Designing a minibinder against a chorismate--pyruvate lyase family enzyme from Methanopyri

Target sequence: MEVPLLEVLLYTDGSVTRILERFFEEVTIDPLETRKLKVEGREARLLGVPDGDTVYVRRVVIKVDGRPAILATSLARPDNLPGRLRRLVLQSRKPLGKMIEELRLETRREILRVEEARPSPEDEEILDVSVPKIPWREYLVYHRRTPMLLIRERFNPEVLGREG

Starting binder: DERIIRVLIRFLQEAPDNPEAPALFYKFSRAYAFYKRAQASGDPGLQRQARATIDAVLDEMNRFVDNN

A model of the two together, with the target as the first chain:
Amino acid sequence: MEVPLLEVLLYTDGSVTRILERFFEEVTIDPLETRKLKVEGREARLLGVPDGDTVYVRRVVIKVDGRPAILATSLARPDNLPGRLRRLVLQSRKPLGKMIEELRLETRREILRVEEARPSPEDEEILDVSVPKIPWREYLVYHRRTPMLLIRERFNPEVLGREG
Amino acid sequence: DERIIRVLIRFLQEAPDNPEAPALFYKFSRAYAFYKRAQASGDPGLQRQARATIDAVLDEMNRFVDNN
């Protein structure tokens, strides 16, 4: 069945994991990194925090039917994370979108960038891609009109850009 | 194409879970396949025909969501 799946994922204001579950039998989240990071510059401005403030960084690979599809990085502003979500971000294998839905948080998403880039060495290793360009996007998630998450997603077009 | 993507996202998010939804999604997939072939052909006549076809399906998808 032929559909523009990659474009849907790039421009959805909903959960990418929920969309992937409609098209693949298995969607899994493999954690790569969870740590604290002092943010500065653009990231600090986007999250509305001073330079040098500490945020949580969570990095995962989303796999579909065992194939790496999305390399996702989330920067979480701790003072605007509800306490339950803060614990889950640090310890859970669940997608952040599903956790937000399960907690019934009222959020707004704002897409900042949708672009193509040459794969980094990390993209090539983690996503197993050998293409000249991959699409990526960057968006903010607001909670109570304040930034909560800054998210970057790098997409594997070999998995997601199917010809029908 | 912005309209195709916007309507499809809305359909995937909002369409009710009933038997008519999969049938309409299949209709979209066929129209989209024609749209892609017409774009690859470079033939302006086929491109216009394919556009009209997919626009009609997009209208049907929107009505389906609006009415359910």

However believable they seem, all structures and binding effects here are computed, not measured.

Problem 1. How does the starting binder respond to L8D in its first helix and Y32R in its second?

Solution. It ranks far worse, so the start remains the incumbent, the best design so far. L8 lay against target P4 and V8, and Y32 against target E2, V3 and P4. The variant has no reliable pose, but charges probably suit this largely nonpolar patch poorly.

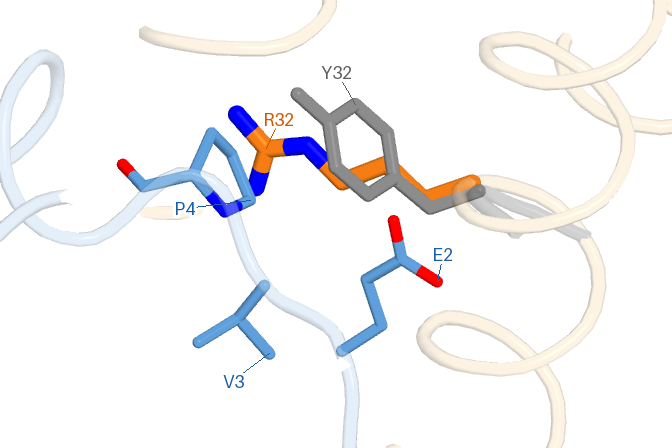
Y32R overlaid on the incumbent's pose near target E2, V3 and P4, with the old side chain gray, the new orange and target residues blue. Here and below, any dashes link polar atoms that lie close in one sampled model; the description keeps to bonds found in a majority of the models.

Problem 2. What comes of F25L in the second helix with Q49E in the third?

Solution. Computed binding goes up sharply, and both mutations enter the incumbent. The smaller L25 keeps target M1 and F23 but gives up V3, while position 49 makes no lasting contact either way. Binder L12 gains packing against target I19 and R22. Binder Q13 trades a hydrogen bond to target D13 for a backbone one to R18, and binder A33 eases off target E2. Leucine may let the first helix settle closer, though neither mutation is tested alone.

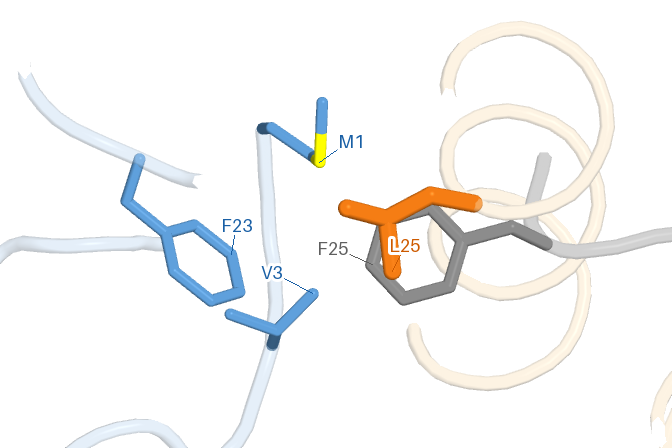
F25L beside target M1, V3 and F23.

Problem 3. How do I9L and L12E in the first helix fare alongside L25S?

Solution. They are predicted to be very damaging and are dropped. I9 rested on target V8, Y11 and T12, L12 on target I19, R22 and F23, and L25 on target M1 and F23. No dependable complex emerges, plausibly because glutamate and serine cannot replace leucine's hydrophobic packing.

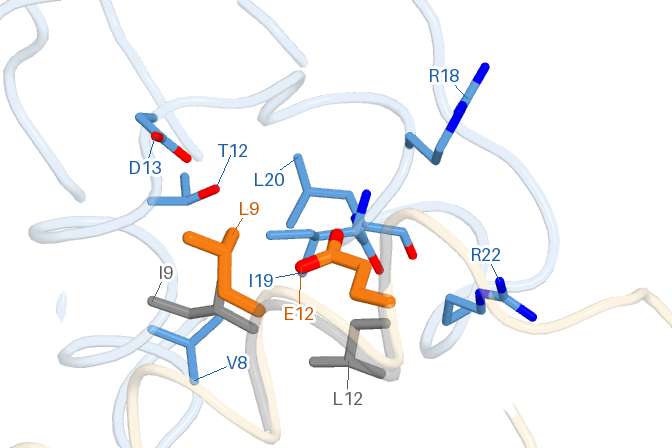
L12E and I9L overlaid near target V8, T12, I19 and R22.

Problem 4. What about L12Y with A15E, in the loop after the first helix?

Solution. The pair ranks far worse, and the incumbent stays. Y12 keeps leucine's packing partners and adds target V8, but loses the backbone hydrogen bond to target R22. E15 retains alanine's backbone bond to that arginine. Binder Q13 loses target R18 and I19, and binder S29 loses target M1, so the bulky ring may nudge the binder out of place.

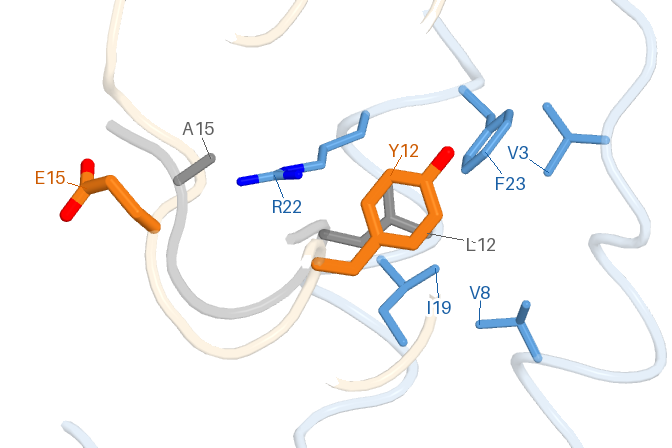
L12Y and A15E among target V8, I19, R22 and F23.

Problem 5. Where do the second-helix neighbours L25F and Y26R leave computed binding?

Solution. It goes down, and neither is kept. F25 regains target V3, while R26 only grazes target M1, where tyrosine had no steady contact. Binder L12 and Q13 lose target I19, and Q13 loses its bond to target R18. This partly reverses round 2, suggesting that a ring at position 25 costs contacts along the first helix.

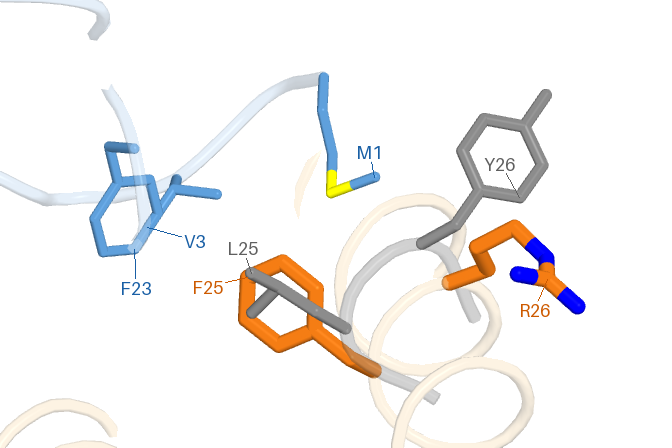
L25F and Y26R near target M1, V3 and F23.

Problem 6. What happens when L12Q joins A33N and K36A in the second helix?

Solution. The design ranks far worse and is set aside, with no trustworthy pose. Glutamine puts a polar amide where leucine met target I19 and F23, and alanine cannot form K36's salt bridge to target E2. A33 only brushed that glutamate. Lost packing and lost charge pairing could both contribute.

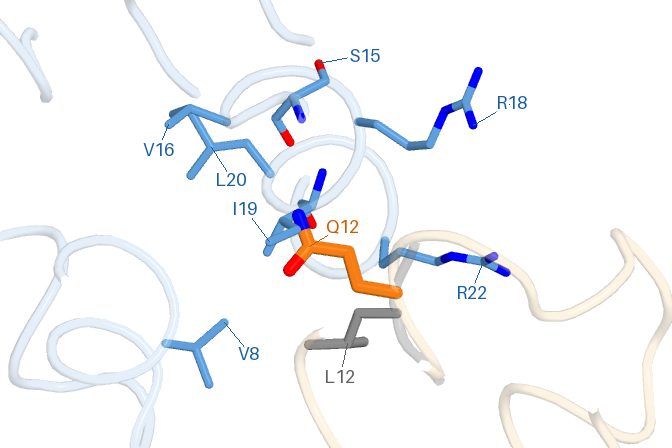
L12Q overlaid near target V8, I19 and R22.

Problem 7. How does L12D with L25W compare with the incumbent?

Solution. Computed binding goes down steeply, so both leucines stay. Each touched target F23. The variant's placement is uncertain, but aspartate is costly to bury, and tryptophan may be too large where even phenylalanine seems disfavored.

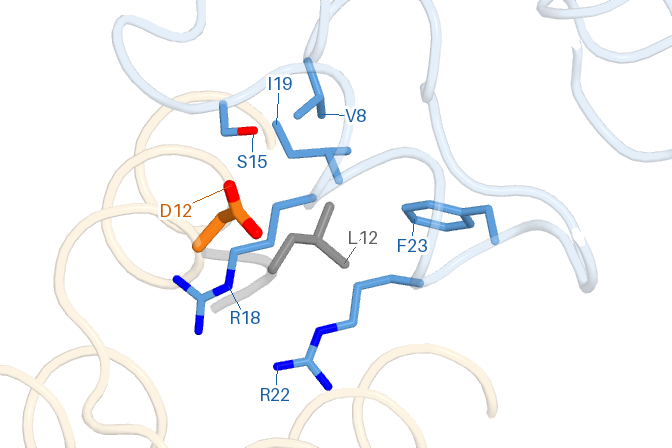
L12D beside target I19, R22 and F23.

Problem 8. What follows from I9P in the first helix and F28A in the second?

Solution. The combination is predicted to be highly damaging and is discarded. No convincing pose is found. Proline likely disturbs the helix facing target V8, Y11 and T12, while alanine removes the ring that covered target V3 and P4.

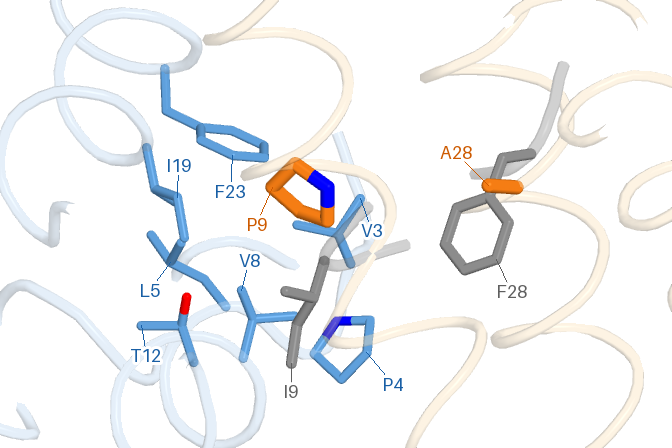
I9P and F28A overlaid near target V3, P4, V8 and T12.

Problem 9. And if the same positions take I9R and F28H?

Solution. This also ranks far worse, leaving the incumbent unchanged. Both replacements are sizeable, yet the binder cannot be placed reliably. Target V3, P4 and V8, previously covered by these positions, probably need nonpolar partners rather than bulk alone.

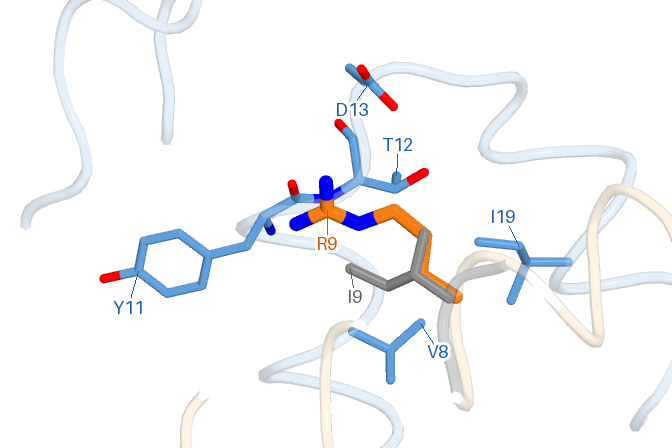
I9R overlaid near target V8, Y11 and T12.

Problem 10. What is the effect of I9H, F11Q and K36I?

Solution. Computed binding goes far down, and none is retained. Histidine brings polarity to I9's site beside target V8 and Y11, and isoleucine cannot pair with target E2 as K36 did. F11, in the first helix, only skimmed target R22. Without a credible pose, the cause stays open.

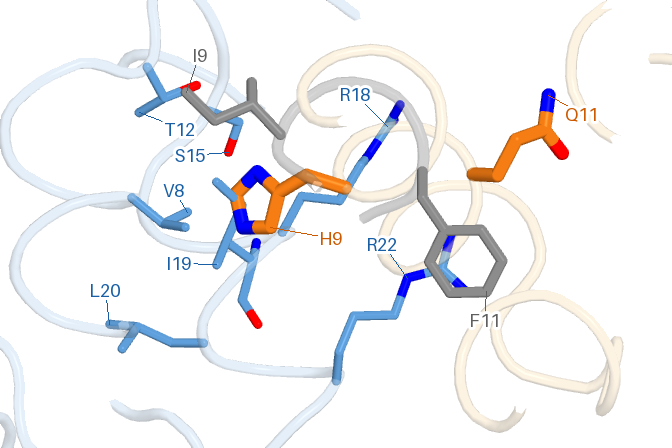
I9H and F11Q overlaid near target V8, T12 and R22.

Problem 11. How do I5L and Q13N in the first helix fare with the loop mutation N18T?

Solution. The design ranks better and becomes the incumbent. I5 touched target P4 and E7, whereas L5 lies along the target helix at E7, V8 and Y11. The shorter N13 keeps the hydrogen bond to target T12 but gives up G14, S15, R18 and I19. Position 18 has no steady contact before or after. Leucine's new packing may outweigh those losses, but the credit cannot be divided.

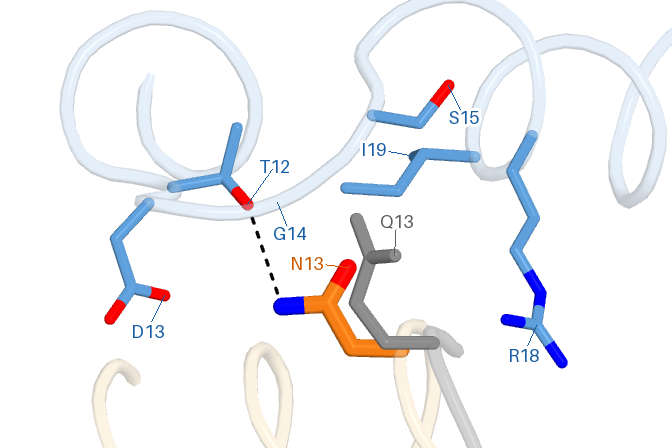
Q13N beside target T12, G14, S15, R18 and I19.

Problem 12. What do L8M and L12Y do to the new incumbent?

Solution. They are predicted to be severely damaging and are not adopted. L8 sat against target P4 and V8, and L12 against target V8, I19, R22 and F23. The variant lacks a clear pose. Both replacements remain largely hydrophobic, so shape may be the difficulty, as in round 4.

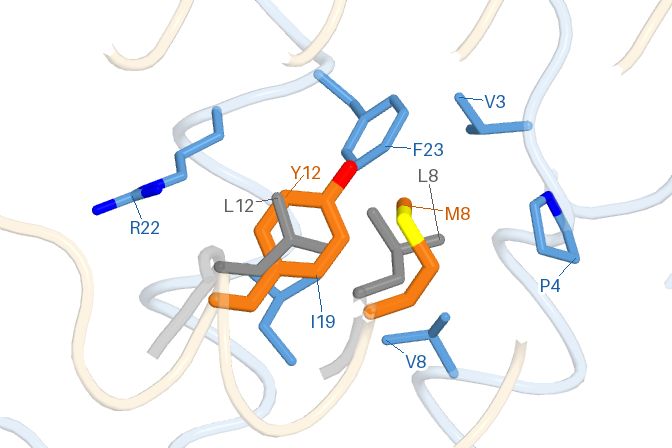
L12Y and L8M among target P4, V8, I19 and F23.

Problem 13. Where does N13L with L25F rank?

Solution. Far worse, so the incumbent holds. L13 touches target G14 and I19, but its side chain cannot hydrogen-bond to target T12. F25 again adds target V3. The extra nonpolar contact apparently fails to offset the missing bond, the larger ring, or both.

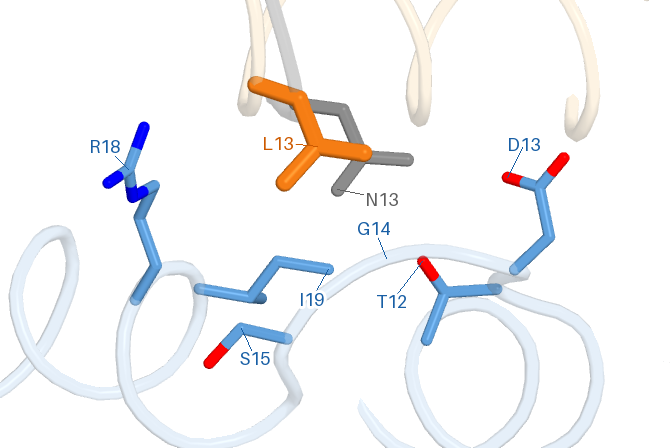
N13L near target T12, G14 and I19.

Problem 14. What results from F11T, F28W and Y32V?

Solution. Computed binding goes down heavily, and the set is dropped. F28 and Y32 both covered V3 and P4 in the target's N-terminal loop, while F11 hardly reached target R22. No firm pose results, perhaps because enlarging one ring and removing the other spoils the fit around that loop.

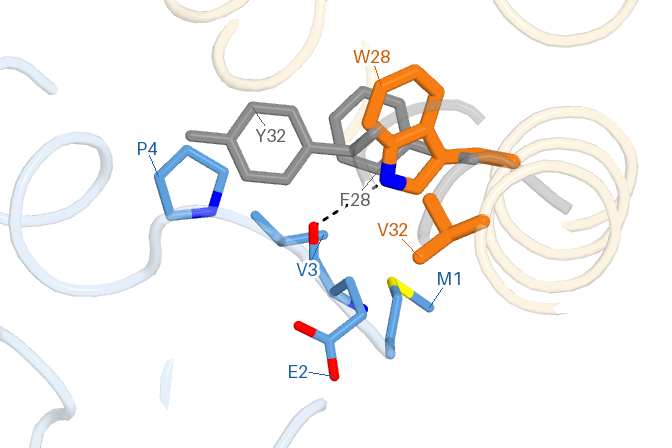
F28W and Y32V beside target M1, E2, V3 and P4.

Problem 15. How does the binder take I9A, L12F and S29D?

Solution. It ranks far worse, and nothing carries forward. Alanine offers less surface to target V8 and Y11, and phenylalanine may crowd L12's site. S29, in the second helix, touched target M1 and hydrogen-bonded to the backbone of target E2, whose charge could repel aspartate. With the pose unresolved, these remain inferences.

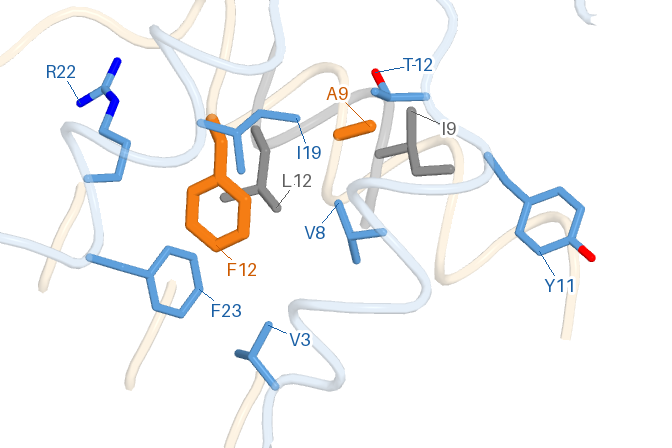
L12F and I9A among target V8, Y11, I19 and F23.

Problem 16. What do L5I, L12F and L25F do together?

Solution. They are predicted to be strongly damaging, and the incumbent stands. I5 exchanges target Y11 for P4, and F25 adds target V3. F12 keeps leucine's packing partners but loses the backbone bond to target R22, as does binder A15. Binder N13 loses target T12 and binder F28 loses target V3, though binder A33 gains target E2. The larger rings may shift the binder enough to break its hydrogen bonds.

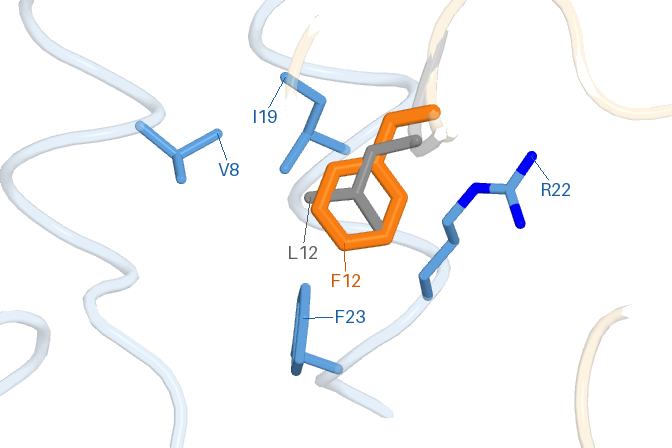
L12F beside target V8, I19, R22 and F23.

The best design comes from round 11. It carries I5L, Q13N, N18T, F25L and Q49E, ranks far better than the start, and has a confidently predicted interface.

Final binder: DERILRVLIRFLNEAPDTPEAPALLYKFSRAYAFYKRAQASGDPGLQREARATIDAVLDEMNRFVDNN

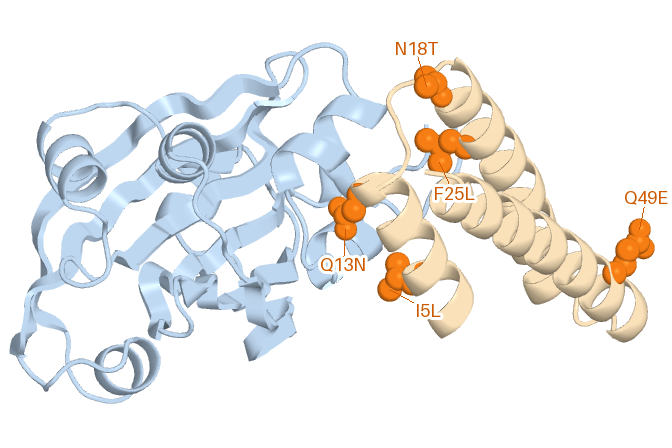
The final complex, with the target pale blue, the binder pale orange and side chains that differ from the start as orange spheres.

The predictions favor a hydrophobic face built from two binder helices. On the first, aliphatic L5, L8 and I9 cover the target around P4, V8 and Y11, while L12 meets target V8, I19, R22 and F23. On the second, leucine at 25 suits target M1 and F23, and aromatic F28 and Y32 cover target V3 and P4. Hydrogen bonds complete the fit: small polar N13 and S29 reach target T12 and the E2 backbone respectively, and L12 and A15 make backbone bonds to target R22.

Because mutations always come in groups here, the warnings for single positions are tentative. The predictions favor keeping charged and polar groups off the hydrophobic positions, proline out of the first helix, and aromatic rings away from binder positions 12 and 25.